# Fitting a nanobody to a Streptomyces DUF6197 protein

A tryptophan sits in one loop of our target, a DUF6197 family protein from Streptomyces, beside a helix studded with aspartates and glutamates. That gave the nanobody two kinds of surface to deal with: a broad aromatic ring and a strip of negative charge.

Target: MNHTPQVLRDAASLINEHGLYTGEQFVGPDGSYDLVAAIYQAGARILPGAFRTDAAAAIAFIKGCKRAMDAIRAFYTTLQAAYPEAHDDDEVIDTVSVWAEKGDWGPDQQPPTTSEIIGRLLRAAEALETQDSTTLAA

Starting nanobody: DVQLQESGGGLVQAGGSLRLSCAASGSLLSMTFNGWWRQAPGKEREFVARITSDDETELADSVKGRFTISIDSAENTLALQMNRLKPEDTAVYYCFAIRRRLYWGQGTQVTVSS

Computed backbone of the complex, before any changes:
Amino acid sequence: MNHTPQVLRDAASLINEHGLYTGEQFVGPDGSYDLVAAIYQAGARILPGAFRTDAAAAIAFIKGCKRAMDAIRAFYTTLQAAYPEAHDDDEVIDTVSVWAEKGDWGPDQQPPTTSEIIGRLLRAAEALETQDSTTLAA
Amino acid sequence: DVQLQESGGGLVQAGGSLRLSCAASGSLLSMTFNGWWRQAPGKEREFVARITSDDETELADSVKGRFTISIDSAENTLALQMNRLKPEDTAVYYCFAIRRRLYWGQGTQVTVSS
């Protein structure tokens, strides 16, 4: 059983424990995690070997997991002011990974720190839970 | 790694047109996104337009109806046709491409005089 706020919190814990990876694959040689990979493992509770070696296959796993995609899209919505609108899952996945590598767009922007990524995951989770409380109270 | 180089910027009077081009060292059709952003002095950067390999396009509201984005697959170039230019369009324009990583060029200056 999984809910988007908890998936985002679990992803933050995974990044805090294993470190952030920003290369072409989804898991680095040192066992660190791409942001999308952390969200996927938090949602799916498994991390296929393709995440180390075959980014196209990894993307197929990610797209096939509703819990993971819901959480990735929730994180993506916190970025939308700085990024073009993503129309499909591939665009959402790449936008989130690119943000974790480069930050907001532009030649003079600084990449987010691992602490900033963790903080944004936690704030996104909290915002969703606040929305739920407000909706239920109304 | 993909290298991107913009060209076609310059000075133009309001109401005029320019066509920006972006040459790429790798296949633009293999990218998830290809597009343009811009940044005016003292302002935050602004998304302008993007195109996918499936020819799906999106333009910022501020440029819809005036700008067109396209890929020339034979020349492997990304183009931005800018019509009915306004002084507010003055900025450095950057092309970008994304596949797992962000690639972007050095930018080309567009100045629109009133």
């Amino acid at each position: 059983m999984n809910h988007t706020p908890q998936v985002l919190r679990d992803a933050a814990s995974l990044i805090n424990e294993h470190g952030l990876y920003t290369g072409e694959q989804f898991v680095g040689p040192d066992g660190s995690y791409d942001l999308v990979a952390a969200i996927y493992q938090a949602g799916a509770r498994i991390l296929p070997g393709a995440f180390r070696t075959d980014a196209a296959a990894a993307i197929a796993f990610i797209k096939g997991c509703k819990r993971a995609m819901d959480a990735i899209r929730a994180f993506y919505t916190t970025l939308q002011a700085a990024y073009p609108e993503a129309h499909d899952d591939d665009e959402v996945i790449d936008t989130v990974s690119v943000w974790a590598e480069k930050g907001d767009w532009g030649p003079d922007q600084q990449p987010p720190t691992t602490s900033e990524i963790i903080g944004r995951l936690l704030r996104a989770a909290e915002a969703l839970e606040t929305q739920d409380s407000t909706t239920l109270a109304a | 790694d993909v290298q991107l180089q913009e060209s076609g910027g310059g000075l133009v009077q309001a109401g005029g047109s320019l066509r920006l081009s972006c040459a790429a060292s790798g296949s633009l059709l293999s990218m998830t996104f290809n597009g343009w952003w811009r940044q005016a002095p003292g302002k935050e950067r602004e998304f302008v337009a993007r195109i996918t390999s499936d020819d799906e396009t999106e333009l910022a509201d501020s440029v819809k109806g005036r700008f067109t984005i396209s890929i020339d697959s034979a020349e492997n170039t990304l183009a931005l046709q800018m019509n009915r230019l306004k002084p507010e369009d003055t900025a450095v324009y950057y092309c970008f491409a994304i596949r797992r990583r962000l690639y972007w060029g050095q930018g080309t200056q567009v100045t629109v005089s009133s």

No experiments back this account; the structures and binding outcomes are all computed predictions. Each mutant was compared with the parent sequence, meaning the best design up to that point. Numbering runs sequentially along each chain, with no antibody scheme. Mutated residues are always the nanobody's, and the partners they touch are the target's.

## F33->W + R99->K + R100->L + R101->G

In CDR1, F33 rested against target P84, A86 and E91. In CDR3, R99 grazed D94, R100 formed salt bridges with D34 and D94 and lay against F26, and R101 paired with E101.

These mutations left the nanobody a far weaker predicted binder, with no reliable pose. Removing positive charge opposite an acidic surface may have cost something, but no single mutation could be blamed.

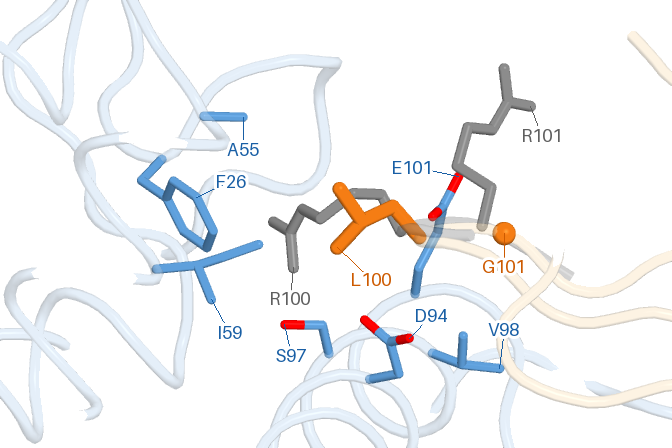
R100->L and R101->G near target F26, D94 and E101, with old side chains gray, new ones orange and target residues blue. The close-ups each come from a single predicted structure, whose polar contacts are dashed; the text goes by what most predictions agree on, which may be fewer bonds.

## T32->M + T52->I + R101->N + Y103->D

T32 lay against target D90, E91 and D94, hydrogen-bonding to the last. R101 had its salt bridge to E101, while T52 only brushed E91 and Y103 brushed E24.

The predicted binding verdict was much worse, and the model could not place the nanobody with confidence. Methionine cannot supply threonine's hydroxyl, and the CDR3 mutations made the loop more negative; either might have mattered.

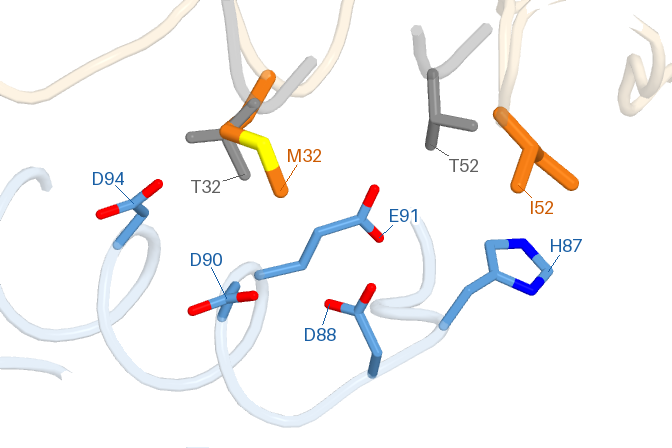
T32->M and T52->I beside target D90, E91 and D94.

## F33->Y + R50->Y + Y103->G

R50, in CDR2, formed a salt bridge with target E91 and hydrogen bonds to H87 and the E85 backbone. F33 sat on P84, A86 and E91, and Y103 hardly reached E24.

All told, this mutant was predicted to bind far more weakly, and its pose was uncertain. Tyrosine lacks the charge that suited R50 to this spot, a plausible but unisolated cause.

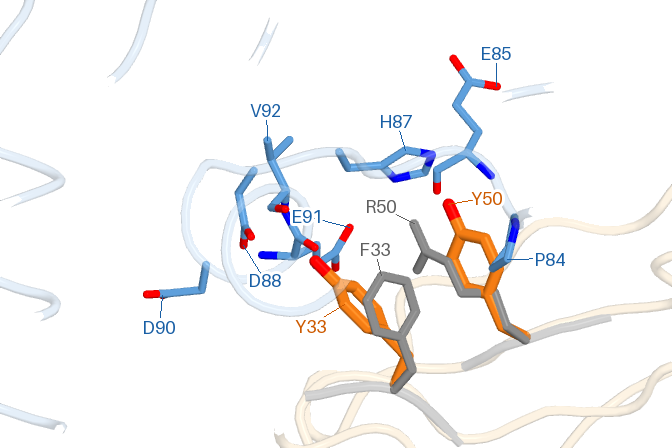
F33->Y and R50->Y, laid onto the parent's pose, near target P84, E85, H87 and E91.

## D54->K + E56->I + R100->L + R101->H

In CDR2, D54 had no lasting partner and E56 sat close to the like-charged target E91. R100 still paired with D34 and D94, and R101 with E101.

The change helped predicted binding, and this mutant became the parent sequence. K54 formed a salt bridge with target D88, and I56 settled on H87. L100 nestled against F26 and I59 while its backbone hydrogen-bonded to D94 and S97. H101 hydrogen-bonded to E101, and the unchanged R99 now paired with D90 and D94.

Removing acids from CDR2 probably eased repulsion, while leucine suited a hydrophobic patch. R100->L had also been in the first mutant, so its company evidently mattered.

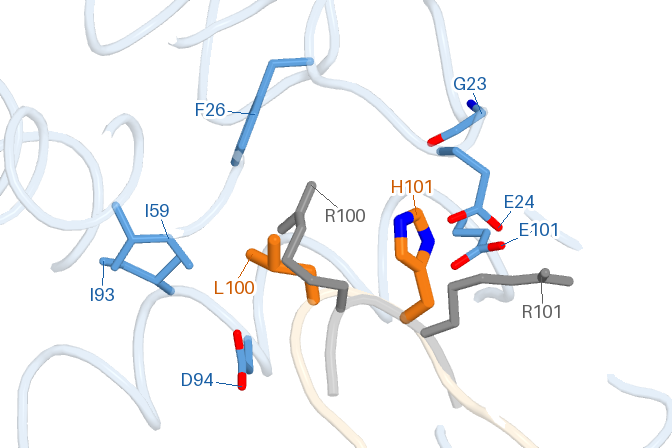
R100->L and R101->H among target E24, F26, I59 and E101.

## T52->M + E58->D

Both CDR2 residues were at the fringe of the interface, T52 skimming target E91 and E58 skimming P84.

The pair left the nanobody a stronger predicted binder and was carried into the parent sequence. M52 reached P84 and H87, whereas D58 had no stable contact and K54 lost its salt bridge. Methionine's extra packing or the shorter reach of the acid could explain the gain.

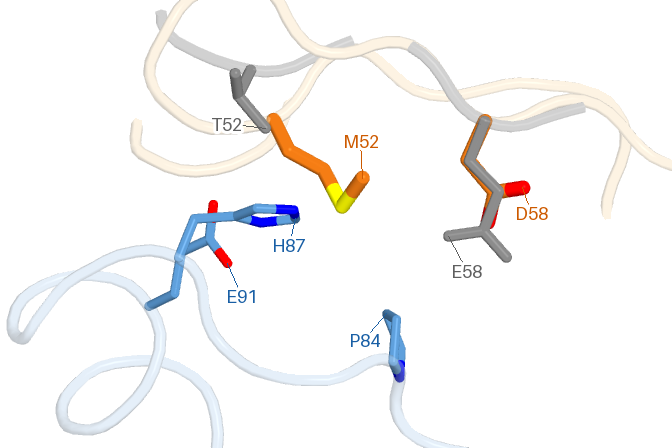
T52->M and E58->D near target P84, H87 and E91.

## T32->S + F33->L + S53->A + Y103->L

S53, in CDR2, hydrogen-bonded to target D88 and E91. T32 touched D90, E91 and D94, F33 now lay on E91 and W105, and Y103 grazed E24.

The computed verdict was a steep decline. S32 kept the hydrogen bond to D94 and L33 still met W105, but A53 scarcely reached E91 and L103 had no steady partner. Losing the hydroxyl at 53, a good match for carboxylates, was a likely contributor.

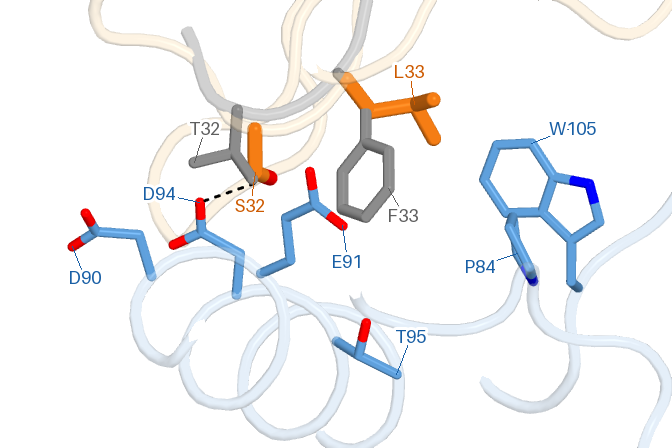
T32->S and F33->L near target E91, D94 and W105.

## F33->S + M52->T + D55->G + I98->T

F33 and CDR3's I98 both leaned on target W105, with I98 also touching D94 and V98. M52 covered P84 and H87, and D55 had no regular partner.

Overall, this mutant was predicted to bind about as well as the parent sequence, which stayed in place. S33 and G55 made no steady contact, T52 brushed E91, and T98 kept only W105. The nanobody's framework R45 gained contacts with target W105, G106 and Q109, perhaps offsetting the lost packing.

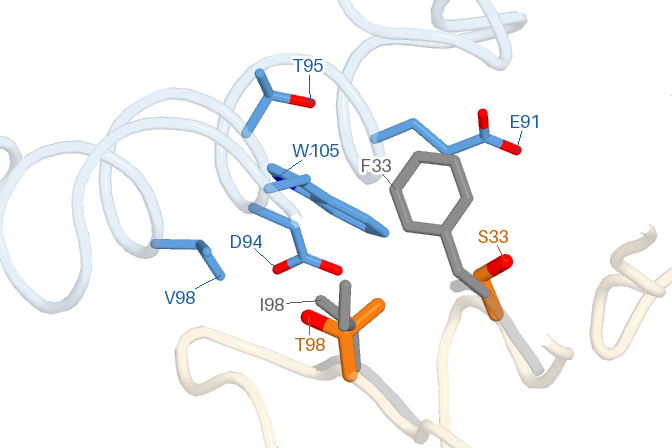
I98->T and F33->S near target D94, V98 and W105.

## I56->N + R99->E + L100->I

I56 rested on target H87, R99 formed salt bridges with D90 and D94, and L100 lay against F26 and I59.

The change badly hurt predicted binding, leaving no trustworthy pose. Putting glutamate where arginine had faced aspartates was the obvious suspect, though the other mutations may have contributed.

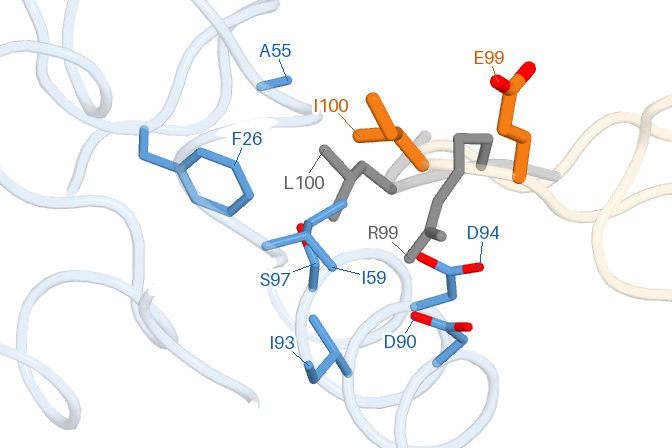
L100->I and R99->E near target F26, I59, D90 and D94.

## T32->M + F33->L + I98->R + L102->F

T32 hydrogen-bonded to target D94, F33 and I98 touched W105, and CDR3's L102 lay on V98 and K102.

These mutations left a much weaker predicted binder that could not be confidently placed. Larger side chains at 32, 98 and 102 may have crowded the interface, despite arginine's seemingly suitable charge.

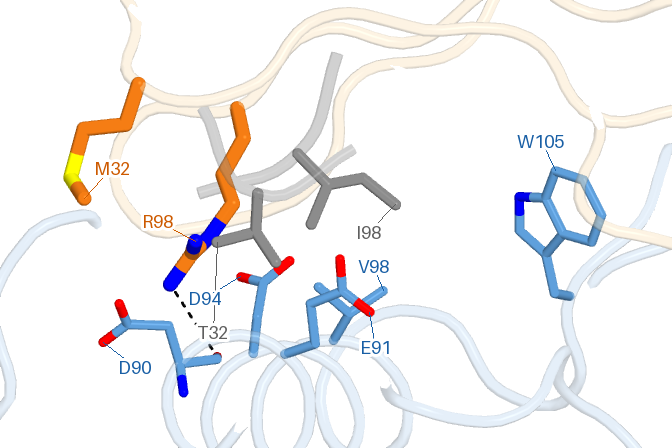
I98->R and T32->M near target D90, D94, V98 and W105.

## F33->L + I98->V + L102->T

F33 and I98 shared target W105, while I98 and L102 shared V98.

The verdict on predicted binding was far worse. L33 had no steady contact, V98 of the nanobody kept only target D94, and T102 barely reached the target. Since smaller residues at 33 and 98 had been tolerated before, suspicion fell on losing leucine's packing at 102.

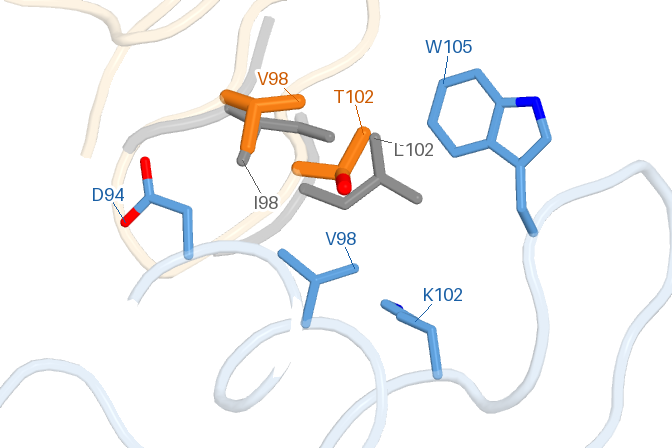
I98->V and L102->T near target D94, V98, K102 and W105.

## M52->T + R99->N

M52 sat on target P84 and H87. R99 lay along I59 and paired with D90 and D94.

Taken together, the mutant was predicted to bind much more weakly. T52 only skimmed E91, and N99 only skimmed D94. M52->T had been part of a neutral mutant, so the lost salt bridges were the likelier cause.

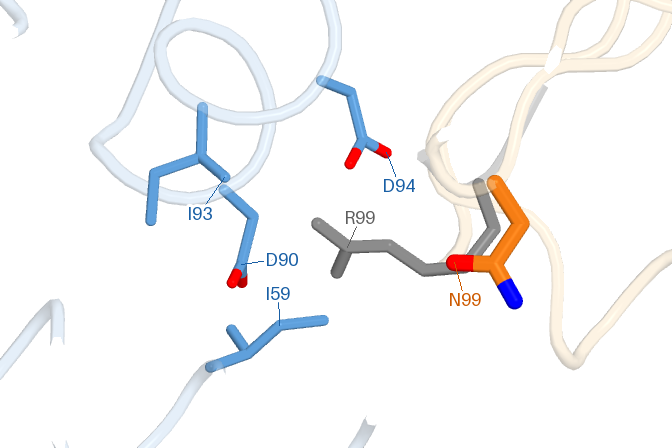
R99->N near target I59, D90 and D94.

## I98->S + R99->N

I98 touched target D94, V98 and W105, next to R99 and its salt bridges with D90 and D94.

The change sharply hurt predicted binding. S98 found a hydrogen bond to D94, but N99 again hardly engaged it. Sharing R99->N with the previous mutant strengthened the case that the short, neutral amide was a poor substitute.

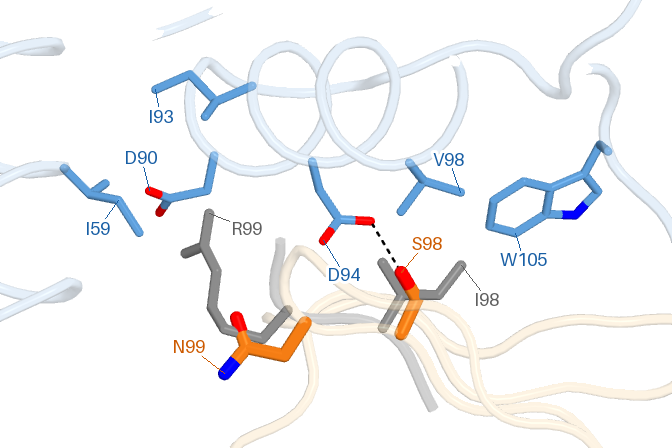
I98->S and R99->N near target D90, D94, V98 and W105.

## R50->F + R99->N + L100->F + H101->L

R50 now lay against target P84 and W105. R99 paired with D90 and D94, L100 met F26 and I59, and H101 hydrogen-bonded to E101.

This set left the nanobody a far weaker predicted binder, without a dependable pose. It removed both arginines and a hydrogen-bonding histidine, probably a poor trade on so acidic a surface.

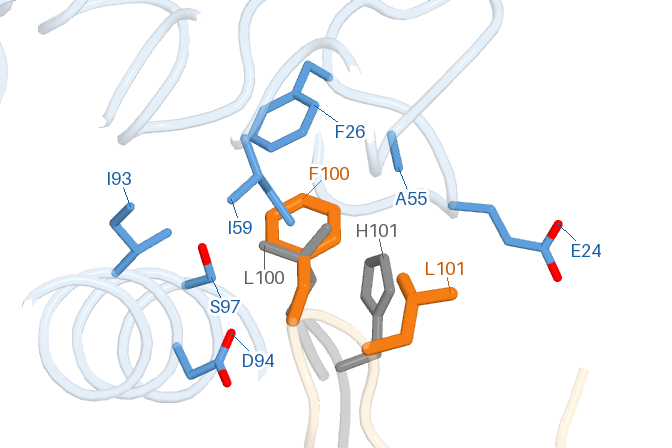
L100->F and H101->L near target E24, F26 and I59.

## F33->S + S53->F

F33 touched target E91 and W105, and S53 hydrogen-bonded to D88 and E91.

The modelled binding verdict was much worse. Neither new residue held a steady contact, and the nanobody's W37 slipped off target G106 and P107. F33->S had been tolerated earlier, which again pointed to the missing hydroxyl at 53.

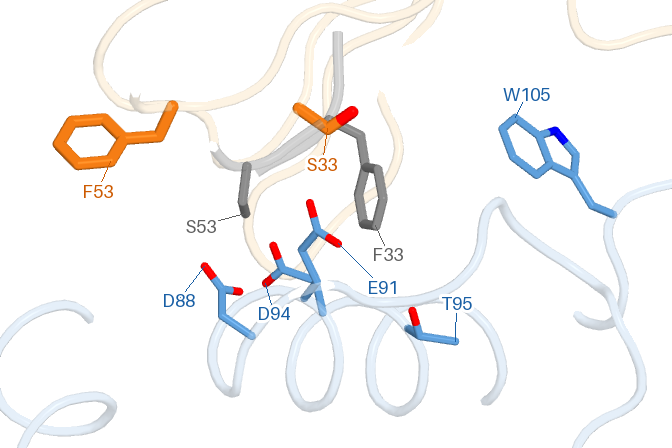
F33->S and S53->F near target D88, E91 and W105.

## F33->A + M52->T + I98->S

F33 and I98 flanked target W105, with I98 also on D94 and V98. M52 covered P84 and H87.

All told, this mutant was predicted to bind more strongly, and it became the parent sequence. A33 and T52 made only glancing contacts, but S98 hydrogen-bonded to D94 while still touching W105. In the nanobody's framework, W37 gained target Y83, and R45 hydrogen-bonded to the W105 backbone.

Smaller side chains may have let the framework seat more closely. The result also suggested that R99->N had been the problem in the earlier I98->S mutant.

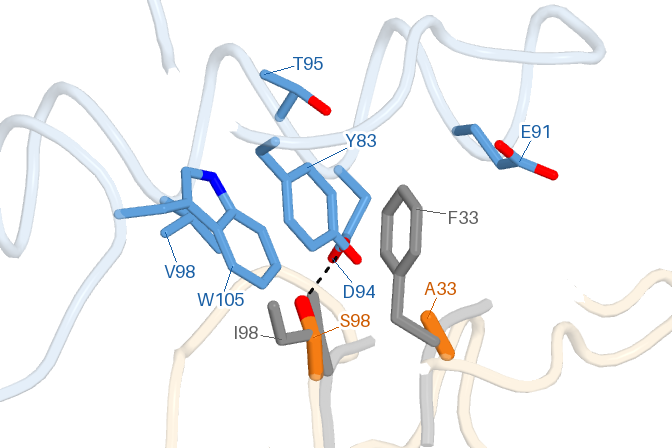
I98->S and F33->A near target Y83, D94 and W105.

## T32->S + T52->E

T32 rested on target E91 and D94, and T52 brushed H87 and E91.

The change greatly hurt predicted binding, and no convincing pose emerged. Glutamate at 52 would have faced target E91, making repulsion a reasonable guess, though T32->S had also been in an earlier losing mutant.

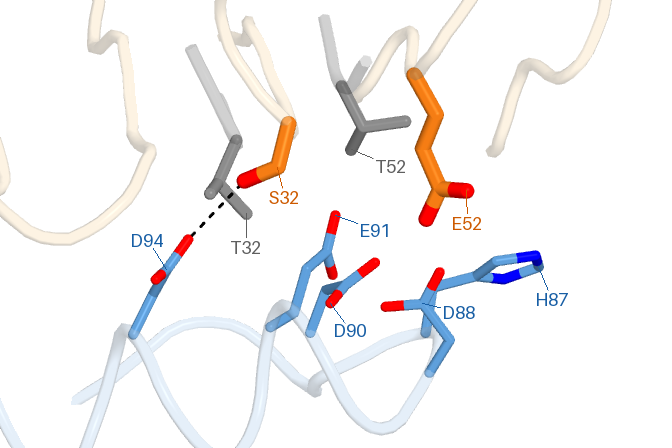
T32->S and T52->E near target H87, D88, E91 and D94.

## R50->E + S98->G + L100->D + L102->F

R50 had regained its salt bridge with target E91 and hydrogen-bonded to Y83, E85 and H87. S98 bonded to D94, L100 lay on F26 and I59, and L102 touched V98, K102 and W105.

These mutations left a far weaker predicted binder with an unresolved pose. Reversing the charge at 50 and putting an acid on a hydrophobic patch both probably clashed with the site's chemistry.

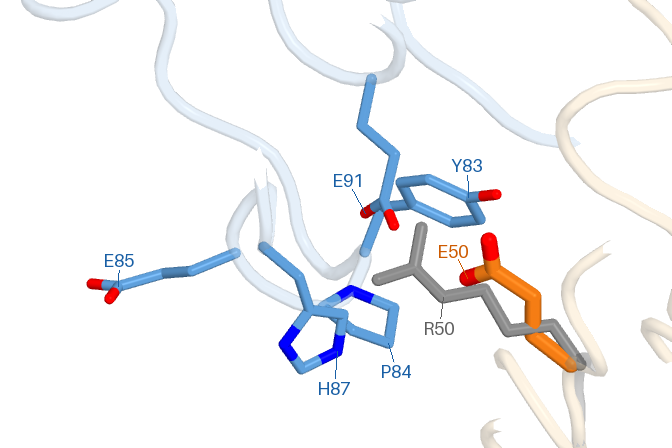
R50->E, laid onto the parent's pose, near target Y83, E85, H87 and E91.

## R50->H + T52->F + L100->N

R50 linked target Y83, E85, H87 and E91, T52 grazed H87 and E91, and L100 covered F26 and I59.

The predicted verdict was a large drop, and the nanobody shifted position. H50 touched P84 and W105 without arginine's polar bonds, while F52 met H87 and E91. N100 hydrogen-bonded to the E24 and Q25 backbone but lost I59. These new contacts apparently could not replace the old ones.

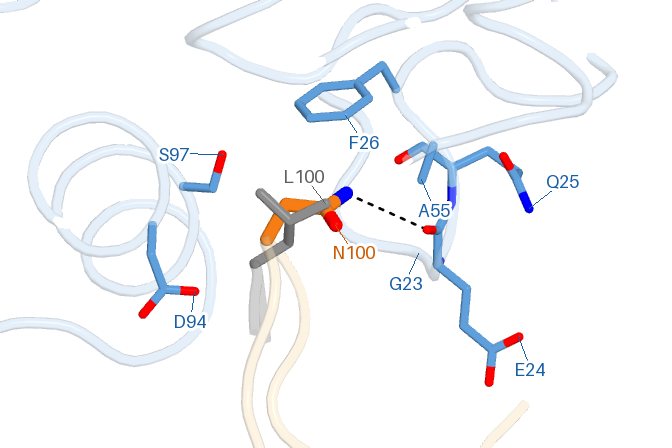
L100->N near target E24, Q25 and F26.

## The best design

The best design was the F33->A + M52->T + I98->S mutant, predicted to bind far more strongly than the start and with a confidently modelled interface. With position 52 back at threonine, its net mutations were F33->A + D54->K + E56->I + E58->D + I98->S + R100->L + R101->H.

Final nanobody: DVQLQESGGGLVQAGGSLRLSCAASGSLLSMTANGWWRQAPGKEREFVARITSKDITDLADSVKGRFTISIDSAENTLALQMNRLKPEDTAVYYCFASRLHLYWGQGTQVTVSS

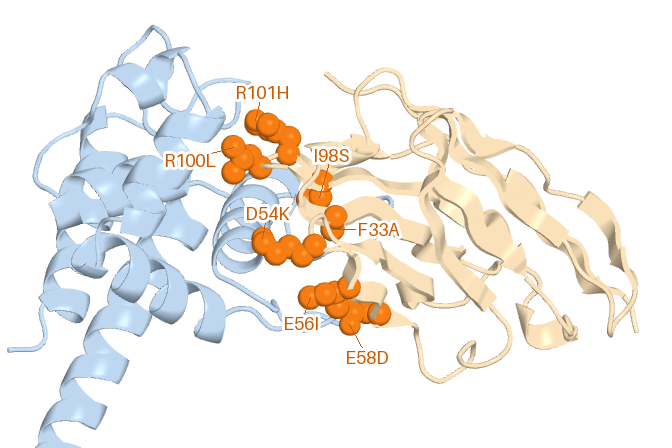
The whole final complex, with the target pale blue, the nanobody pale orange and side chains that differ from the start as orange spheres.

## What this target wants

Mutations always came in groups, so these preferences are inferences. Against the target's acidic stretch from D88 to D94, the predictions favored positive or hydroxyl-bearing nanobody residues: R50, S53, K54, S98 and R99. Every mutant that replaced R50, S53 or R99 fared much worse, although the final contacts did not fully explain this, since R99 kept only a backbone hydrogen bond.

They also favored aliphatic side chains where the target offered packing: I56 on target H87, L100 on F26 and I59, and L102 on V98 and W105. The nanobody's H101 supplied a hydrogen bond to target E101. Small residues at 33 and 98 accompanied a broad framework contact, with the nanobody's W37, R45, F47 and W104, plus CDR3's F96, spread over the target loops around Y83 and W105.

The predictions argued against new acids at nanobody positions 50, 52, 99 and 100, against replacing T32, and against either enlarging or shrinking L102.